# Editing a nanobody against a Hadarchaeia DUF2258 protein

The target is a DUF2258 domain-containing protein from unclassified Candidatus Hadarchaeia, possibly a single domain of it.

Target sequence: MDITEFIGRSVNAPKFLGTLERQGWFVSYTILLAEKHVEDPEGKRIVVAVVLLGDYLWNIQTIRFEEVVYGAERTRRKKLENPPPEIAEKILEEIKHAFERAKELPDHIKKRLEEFKAQTATEAGSF

Starting nanobody, numbered sequentially along the chain: QVQLVESGGGLVQAGGSLRLSCAASGRTDSINAVGWFRQAPGKERDIVAAILLRSGSTYYADSVKGRFTISRDNAKNTVYLQMNSLKPEDTAVYYCNAETRNYRLRKTYFSWGQGTQVTVSS

Co-folded model of the target and the binder:
Amino acid sequence: MDITEFIGRSVNAPKFLGTLERQGWFVSYTILLAEKHVEDPEGKRIVVAVVLLGDYLWNIQTIRFEEVVYGAERTRRKKLENPPPEIAEKILEEIKHAFERAKELPDHIKKRLEEFKAQTATEAGSF
Amino acid sequence: QVQLVESGGGLVQAGGSLRLSCAASGRTDSINAVGWFRQAPGKERDIVAAILLRSGSTYYADSVKGRFTISRDNAKNTVYLQMNSLKPEDTAVYYCNAETRNYRLRKTYFSWGQGTQVTVSS
């Protein structure tokens, strides 16, 4: 399963984030962000999955993995380009599940999508 | 029940730096997240940076990555936005937002500051 299937696609954001929250994700509804911490039993590290939605179209803008790095004075995050495959697969299944439950868009998002497509077509057709 | 006071805005030349502060008071122990947003004239309010206070996770808009840093001082209940290498397109009113989340009731509460103007001259 490929994360690029979801990037750019709009969802019912409260339902999408609510579904992830029920699956144990930490969610911010103000900034439309969800994250989940998963312990890697083999690597002794904590992997963080992050999903960010756009505020206007409620489109999935970011799906990424990070690693928690413990320092002497503070805990940090760094991007993790190659997450453990078992963790990545489970995380993507949870995202897919939330997407499927939230793919029916409310009317105000449908209208914004229609307006966005119309504006983009007009700009492209000016030649 | 959370009050937010922004400070640190002003006029600065391109390439310069500013540090915004968002001081929280009231029932600050329940704040889940703090975000910085900005709104330029004629544009929508957009996210700039955010921090989830429970995990320390930070997020940045692509247009500010590498130039802006969000941080927190738990002892002072204050979140900062360090803005470096400022550009004229960063000119906007900057707002902080505090999200309070009650996970048992699945209820979210929001507080917005009044905003602070940042103007970057060329």

All structures and effects here are computed, derived by comparing predicted interfaces, and none is measured.

## 1. Y103I

Y103, in the binder's CDR3, rests against target E21. Applied to the starting design, our first reference, Y103I yields a binder predicted to be about equivalent.

The isoleucine only grazes E21, and binder F110 loses its packing against target T30. Neither contact seems to contribute much, and the reference stays.

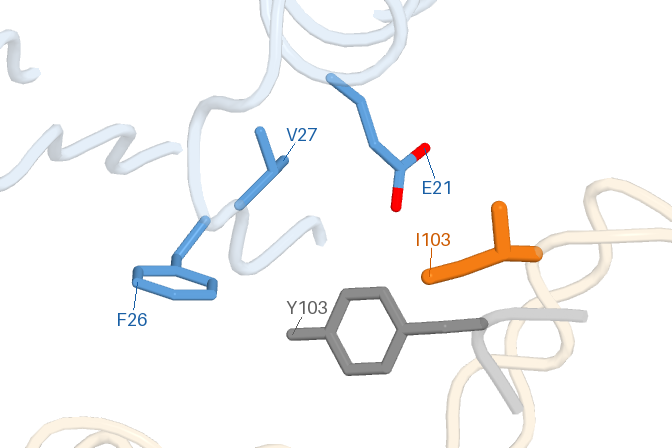
Y103I near target E21, F26 and V27, with the old side chain gray, the new one orange and target residues blue. Throughout, dashed lines are the polar contacts of just the one model drawn; some don't hold up in repeat predictions, and the text doesn't count them.

## 2. Y59S and E99Q

Y59 in CDR2 lies against target L33 and V50 and hydrogen-bonds to E35. E99 in CDR3 hydrogen-bonds to target S28 and T30 and to the backbone of Y29 and T30. Evaluated together, Y59S and E99Q give a mutant predicted to bind far more weakly than the reference.

It has no reliable placement on the target. Serine gives up the aromatic ring, and glutamine swaps a charged acceptor for a neutral amide. Either could be responsible, and both are dropped.

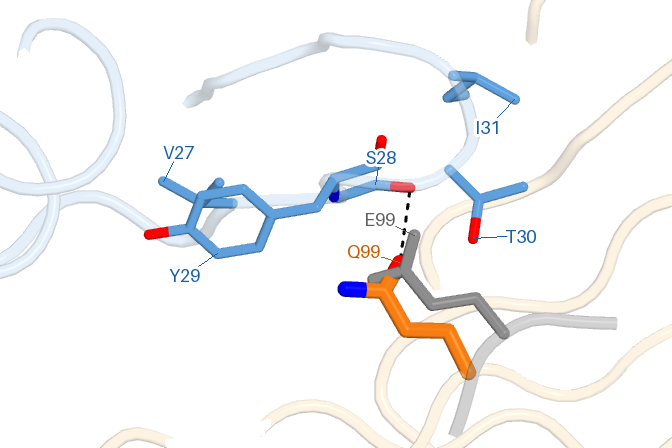
E99Q beside target V27, S28, Y29, T30 and I31.

## 3. S55M

S55 in CDR2 hydrogen-bonds to E35 on a target strand. If S55M is engineered in, the target is expected to find the binder an essentially unchanged partner.

Methionine gives up that bond and leans on target H37, so the new packing may offset the loss. The reference keeps its serine.

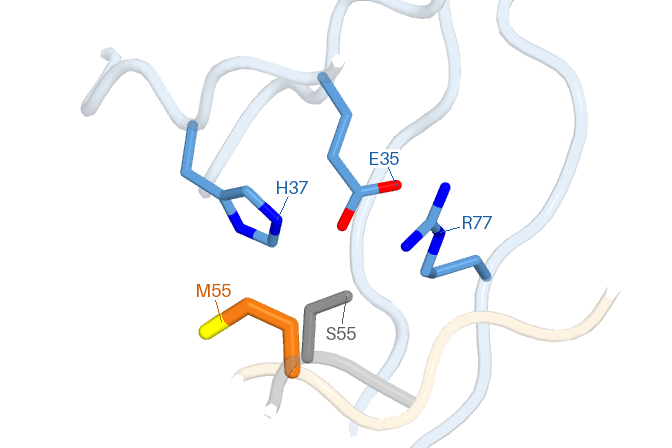
S55M with target E35, H37 and R77.

## 4. L52K

L52 in CDR2 sits against target E35. Should L52K be adopted, the target is predicted to be held far more weakly.

No trustworthy complex emerges. Although lysine could in principle pair with E35, this site probably needs a nonpolar side chain and makes a charge costly to bury. Leucine stays.

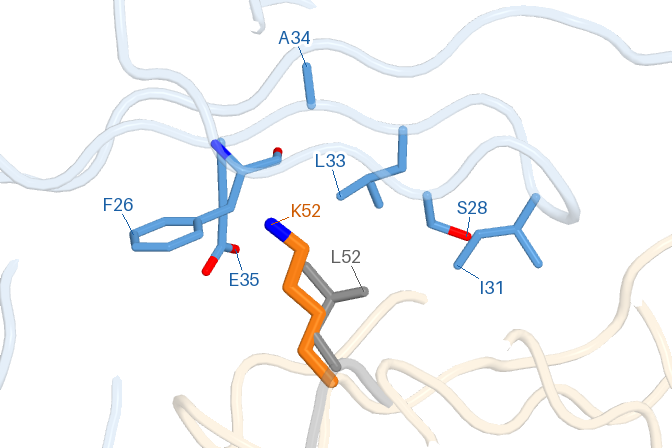
L52K laid onto the earlier design's pose, with target F26, S28, I31, L33, A34 and E35.

## 5. F110W

F110 in CDR3 contacts Y29 and T30 in a target loop. If F110W is made, predicted binding is better.

Tryptophan still lies against Y29 and now hydrogen-bonds to T30. Its indole offers both an aromatic face and an NH donor, which likely suits a loop presenting a ring beside a threonine. This mutant becomes the reference.

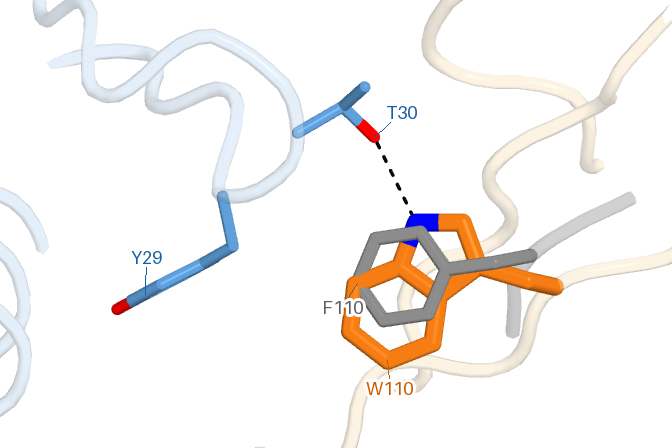
F110W against target Y29 and T30.

## 6. R106G and Y109T

Both positions are in CDR3. R106 sits close to the similarly charged target R22, while Y109 has no lasting contact with the target. With R106G and Y109T, the binder appears in the prediction to bind more tightly.

Neither new residue keeps steady contact, and binder N32 stops packing against target F26. Relief of the repulsion with R22 is plausible, as is a change in loop shape, but neither edit is tested alone. Both join W110 in the new reference.

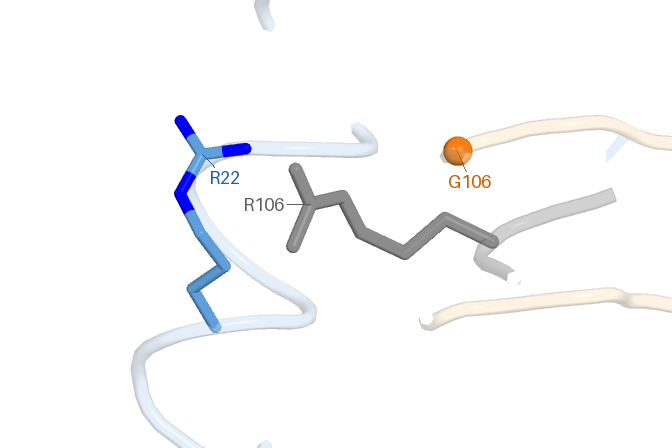
R106G near target R22.

## 7. E99G and R101V

E99 makes its hydrogen bonds along target S28 to T30. R101, also in CDR3, forms a salt bridge with target E21 and both hydrogen-bonds to and lies against Y29. Applying E99G and R101V yields a far looser predicted binder.

The mutant finds no convincing position on the target. Neither glycine nor valine has a polar side chain, so these bonds probably go unreplaced, though the blame cannot be divided between the edits. The reference stands.

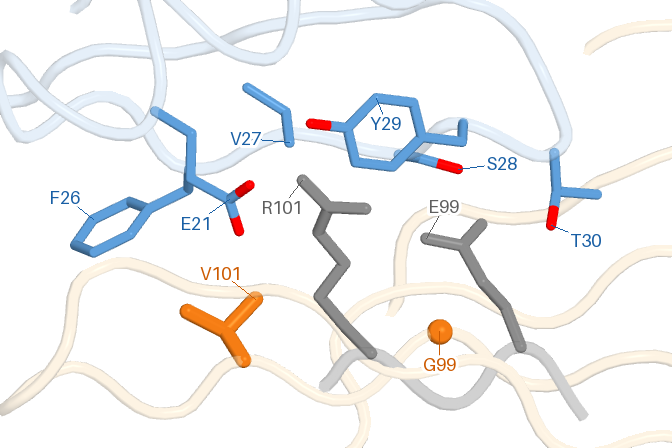
E99G and R101V with target E21, F26, V27, S28, Y29 and T30.

## 8. N32H

N32 in CDR1 hydrogen-bonds to the backbone of target V27. Evaluated with N32H, the binder is computed to bind much more weakly than the reference.

Its placement becomes uncertain. Histidine can hydrogen-bond too, but its ring may be too bulky this close to the target strand. The edit is discarded.

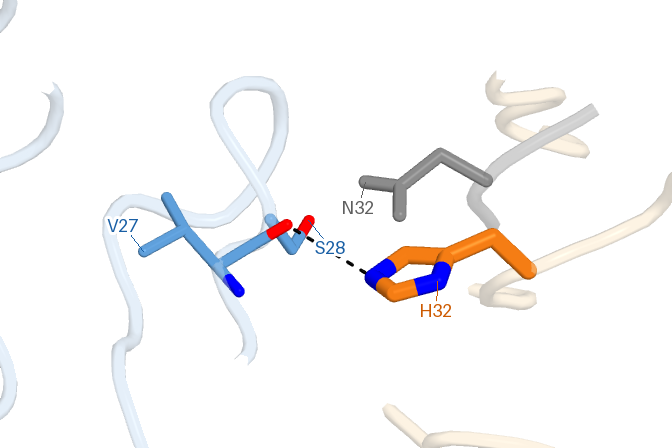
N32H next to target V27 and S28.

## 9. N32L

This mutant changes the same asparagine facing the target V27 backbone. If N32L is engineered in, the target is predicted to find the binder a far looser partner.

Again no dependable complex results. Leucine is closer to asparagine in shape but is nonpolar. Together, the two mutants suggest that the site needs both compactness and polarity, and N32 stays.

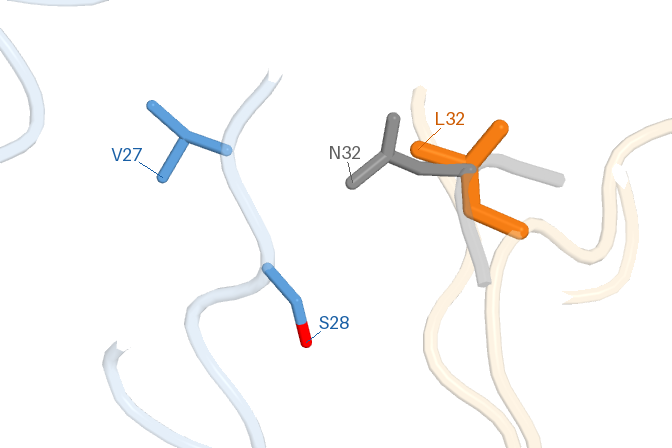
N32L next to target V27 and S28.

## 10. T108W

T108 in CDR3 only brushes target Y29. Should T108W be adopted, the modelled hold on the target is much weaker.

The new tryptophan does lie against Y29, but binder R101 and W110 both lose their packing there. It seems to crowd out neighbors that fit better, so the reference keeps T108.

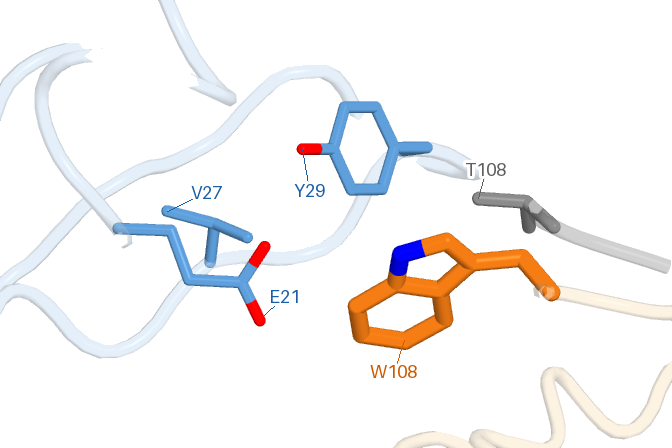
T108W with target E21, V27 and Y29.

## 11. R101H

Here R101, which links target E21 and Y29, is edited alone. If R101H is made, predicted binding is far poorer.

Histidine keeps the hydrogen bond and packing with Y29, and binder Y103 gains contact with target R22, but the salt bridge to E21 disappears. The shorter, mostly neutral side chain apparently does only part of arginine's job. It is not kept.

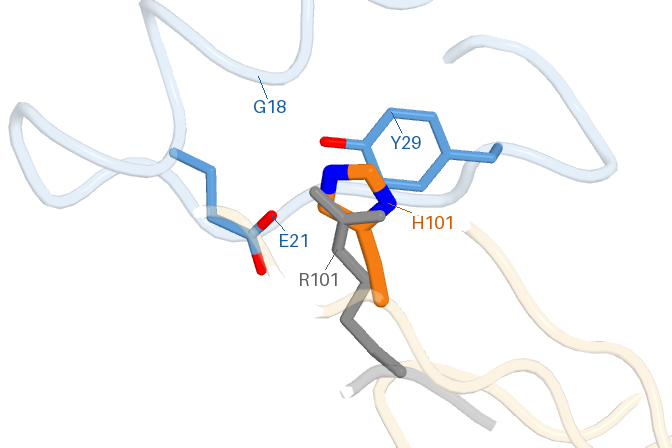
R101H with target G18, E21 and Y29.

## 12. R101K

The same arginine between target E21 and Y29 now becomes lysine. With R101K, the binder is predicted to bind far less tightly.

Lysine keeps the salt bridge but loses Y29, the reverse of histidine. The site therefore seems to need both interactions, which arginine's flat, charged guanidinium can provide at once. R101 stays.

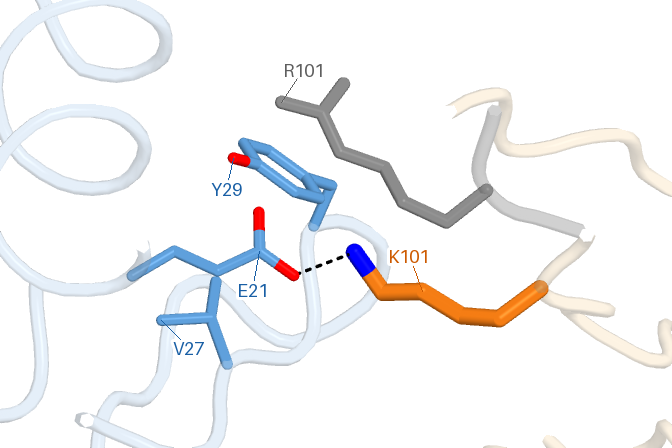
R101K with target E21, V27 and Y29.

## 13. S57R

S57 in CDR2 hydrogen-bonds to target E35 and R77. Applied to the reference, S57R yields a tighter predicted binder.

Arginine forms salt bridges with target E35 and E66 and lies along L33 and R77. These gains apparently outweigh the nearby positive charges of target R64 and R77. Elsewhere, the binder's S55 backbone hydrogen-bonds to R77, N32 trades its bond to V27 for packing against F26, and framework I47 leaves target I31. The N32 bond itself thus looks dispensable, at least here. This mutant becomes the reference.

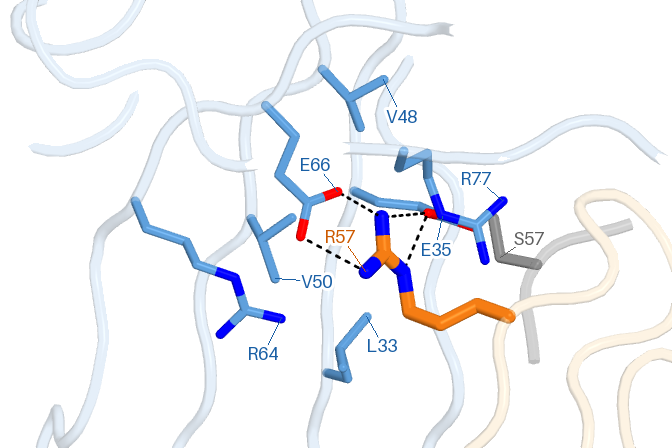
S57R among target L33, E35, V48, V50, R64, E66 and R77.

## 14. R57K

R57 bridges target E35 and E66 while resting on L33 and R77. Evaluated with R57K, the binder is expected to bind far more weakly.

No credible arrangement is found, so positive charge alone is not enough. Lysine may bring the repulsion from R64 and R77 without spanning both glutamates, whereas the earlier serine brought no charge at all. Arginine stays.

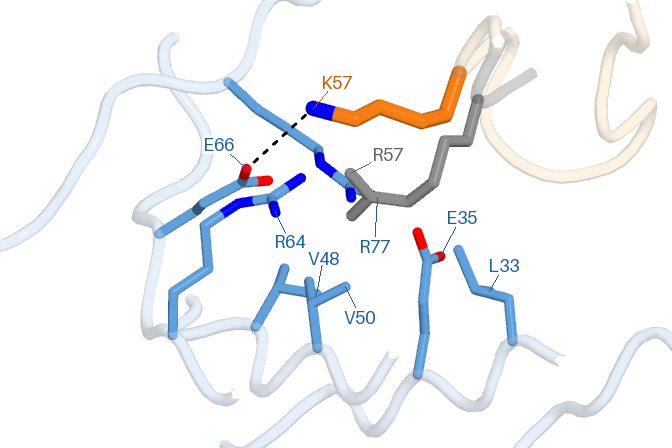
R57K among target L33, E35, V48, V50, R64, E66 and R77.

## 15. S55E

Binder S55 now hydrogen-bonds to target E35 and, through its backbone, to R77. If S55E is engineered in, the target is predicted to find a much looser partner.

Glutamate keeps the backbone bond and rests against target H37, and binder N32 regains its bond to V27, but the bond to E35 is lost. Methionine made a similar trade at no apparent cost in the starting design, so a negative charge near E35 is the likelier problem. The edit is dropped.

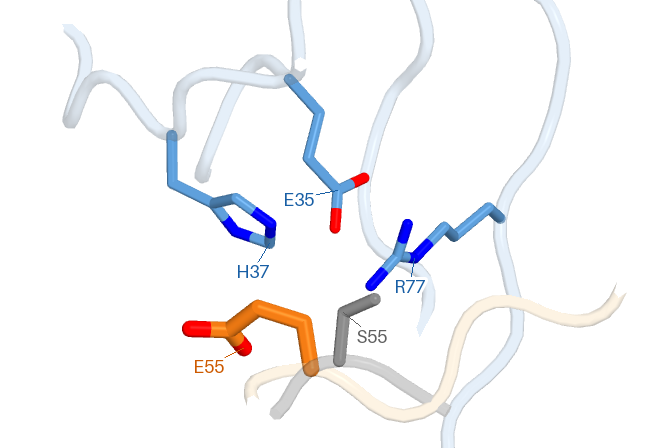
S55E with target E35, H37 and R77.

## 16. G56K

G56 in CDR2 makes only glancing contact with target R77. Should G56K be adopted, the target is expected to be held about equally tightly.

Lysine's contact with R77 is just as marginal, which suggests that it points into solvent. The reference is unchanged.

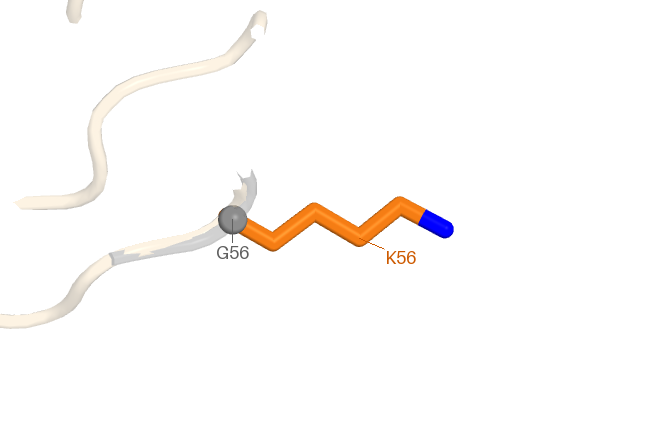
G56K, with no target residue close enough to be drawn.

## The best design and what the target favors

The best design is mutant 13, carrying S57R, R106G, Y109T and F110W. It is predicted to bind far better than the start, and its interface is modelled with confidence.

Final sequence: QVQLVESGGGLVQAGGSLRLSCAASGRTDSINAVGWFRQAPGKERDIVAAILLRSGRTYYADSVKGRFTISRDNAKNTVYLQMNSLKPEDTAVYYCNAETRNYRLGKTTWSWGQGTQVTVSS

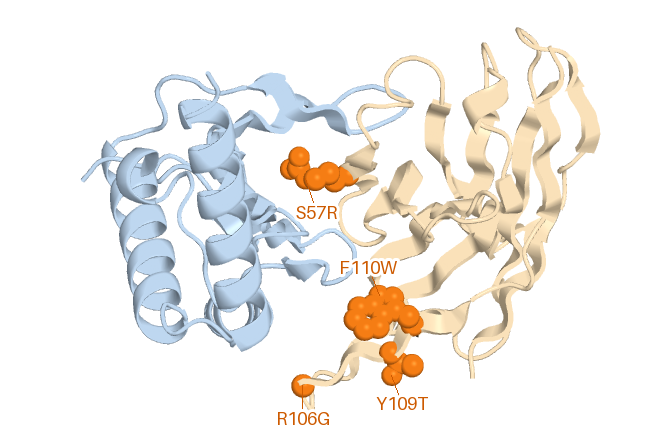
The final complex, with the target pale blue, the binder pale orange and side chains that differ from the start as orange spheres.

The predictions favor a CDR3 that grips the target's S28 to T30 stretch. This calls for arginine at binder position 101 to engage both E21 and Y29, and tryptophan at 110 to contact Y29 and hydrogen-bond to T30. E99 bonds extensively to this stretch and looks worth keeping, though it is never changed alone. G106 and T109 are favored as a pair.

On the target's strands, the predictions favor arginine at binder position 57, spanning E35 and E66. Nonpolar L52 and compact, polar N32 meet target F26, while binder Y59 rests on I31 and framework F37 on T30. Positions 56 and 103 tolerate the substitutions tried, and 55 accepts a neutral one.

The predictions disfavor lysine in place of R57 or R101, histidine at 101, histidine or leucine at 32, a positive charge at 52, a negative charge at 55, and bulk at 108 that competes for target Y29.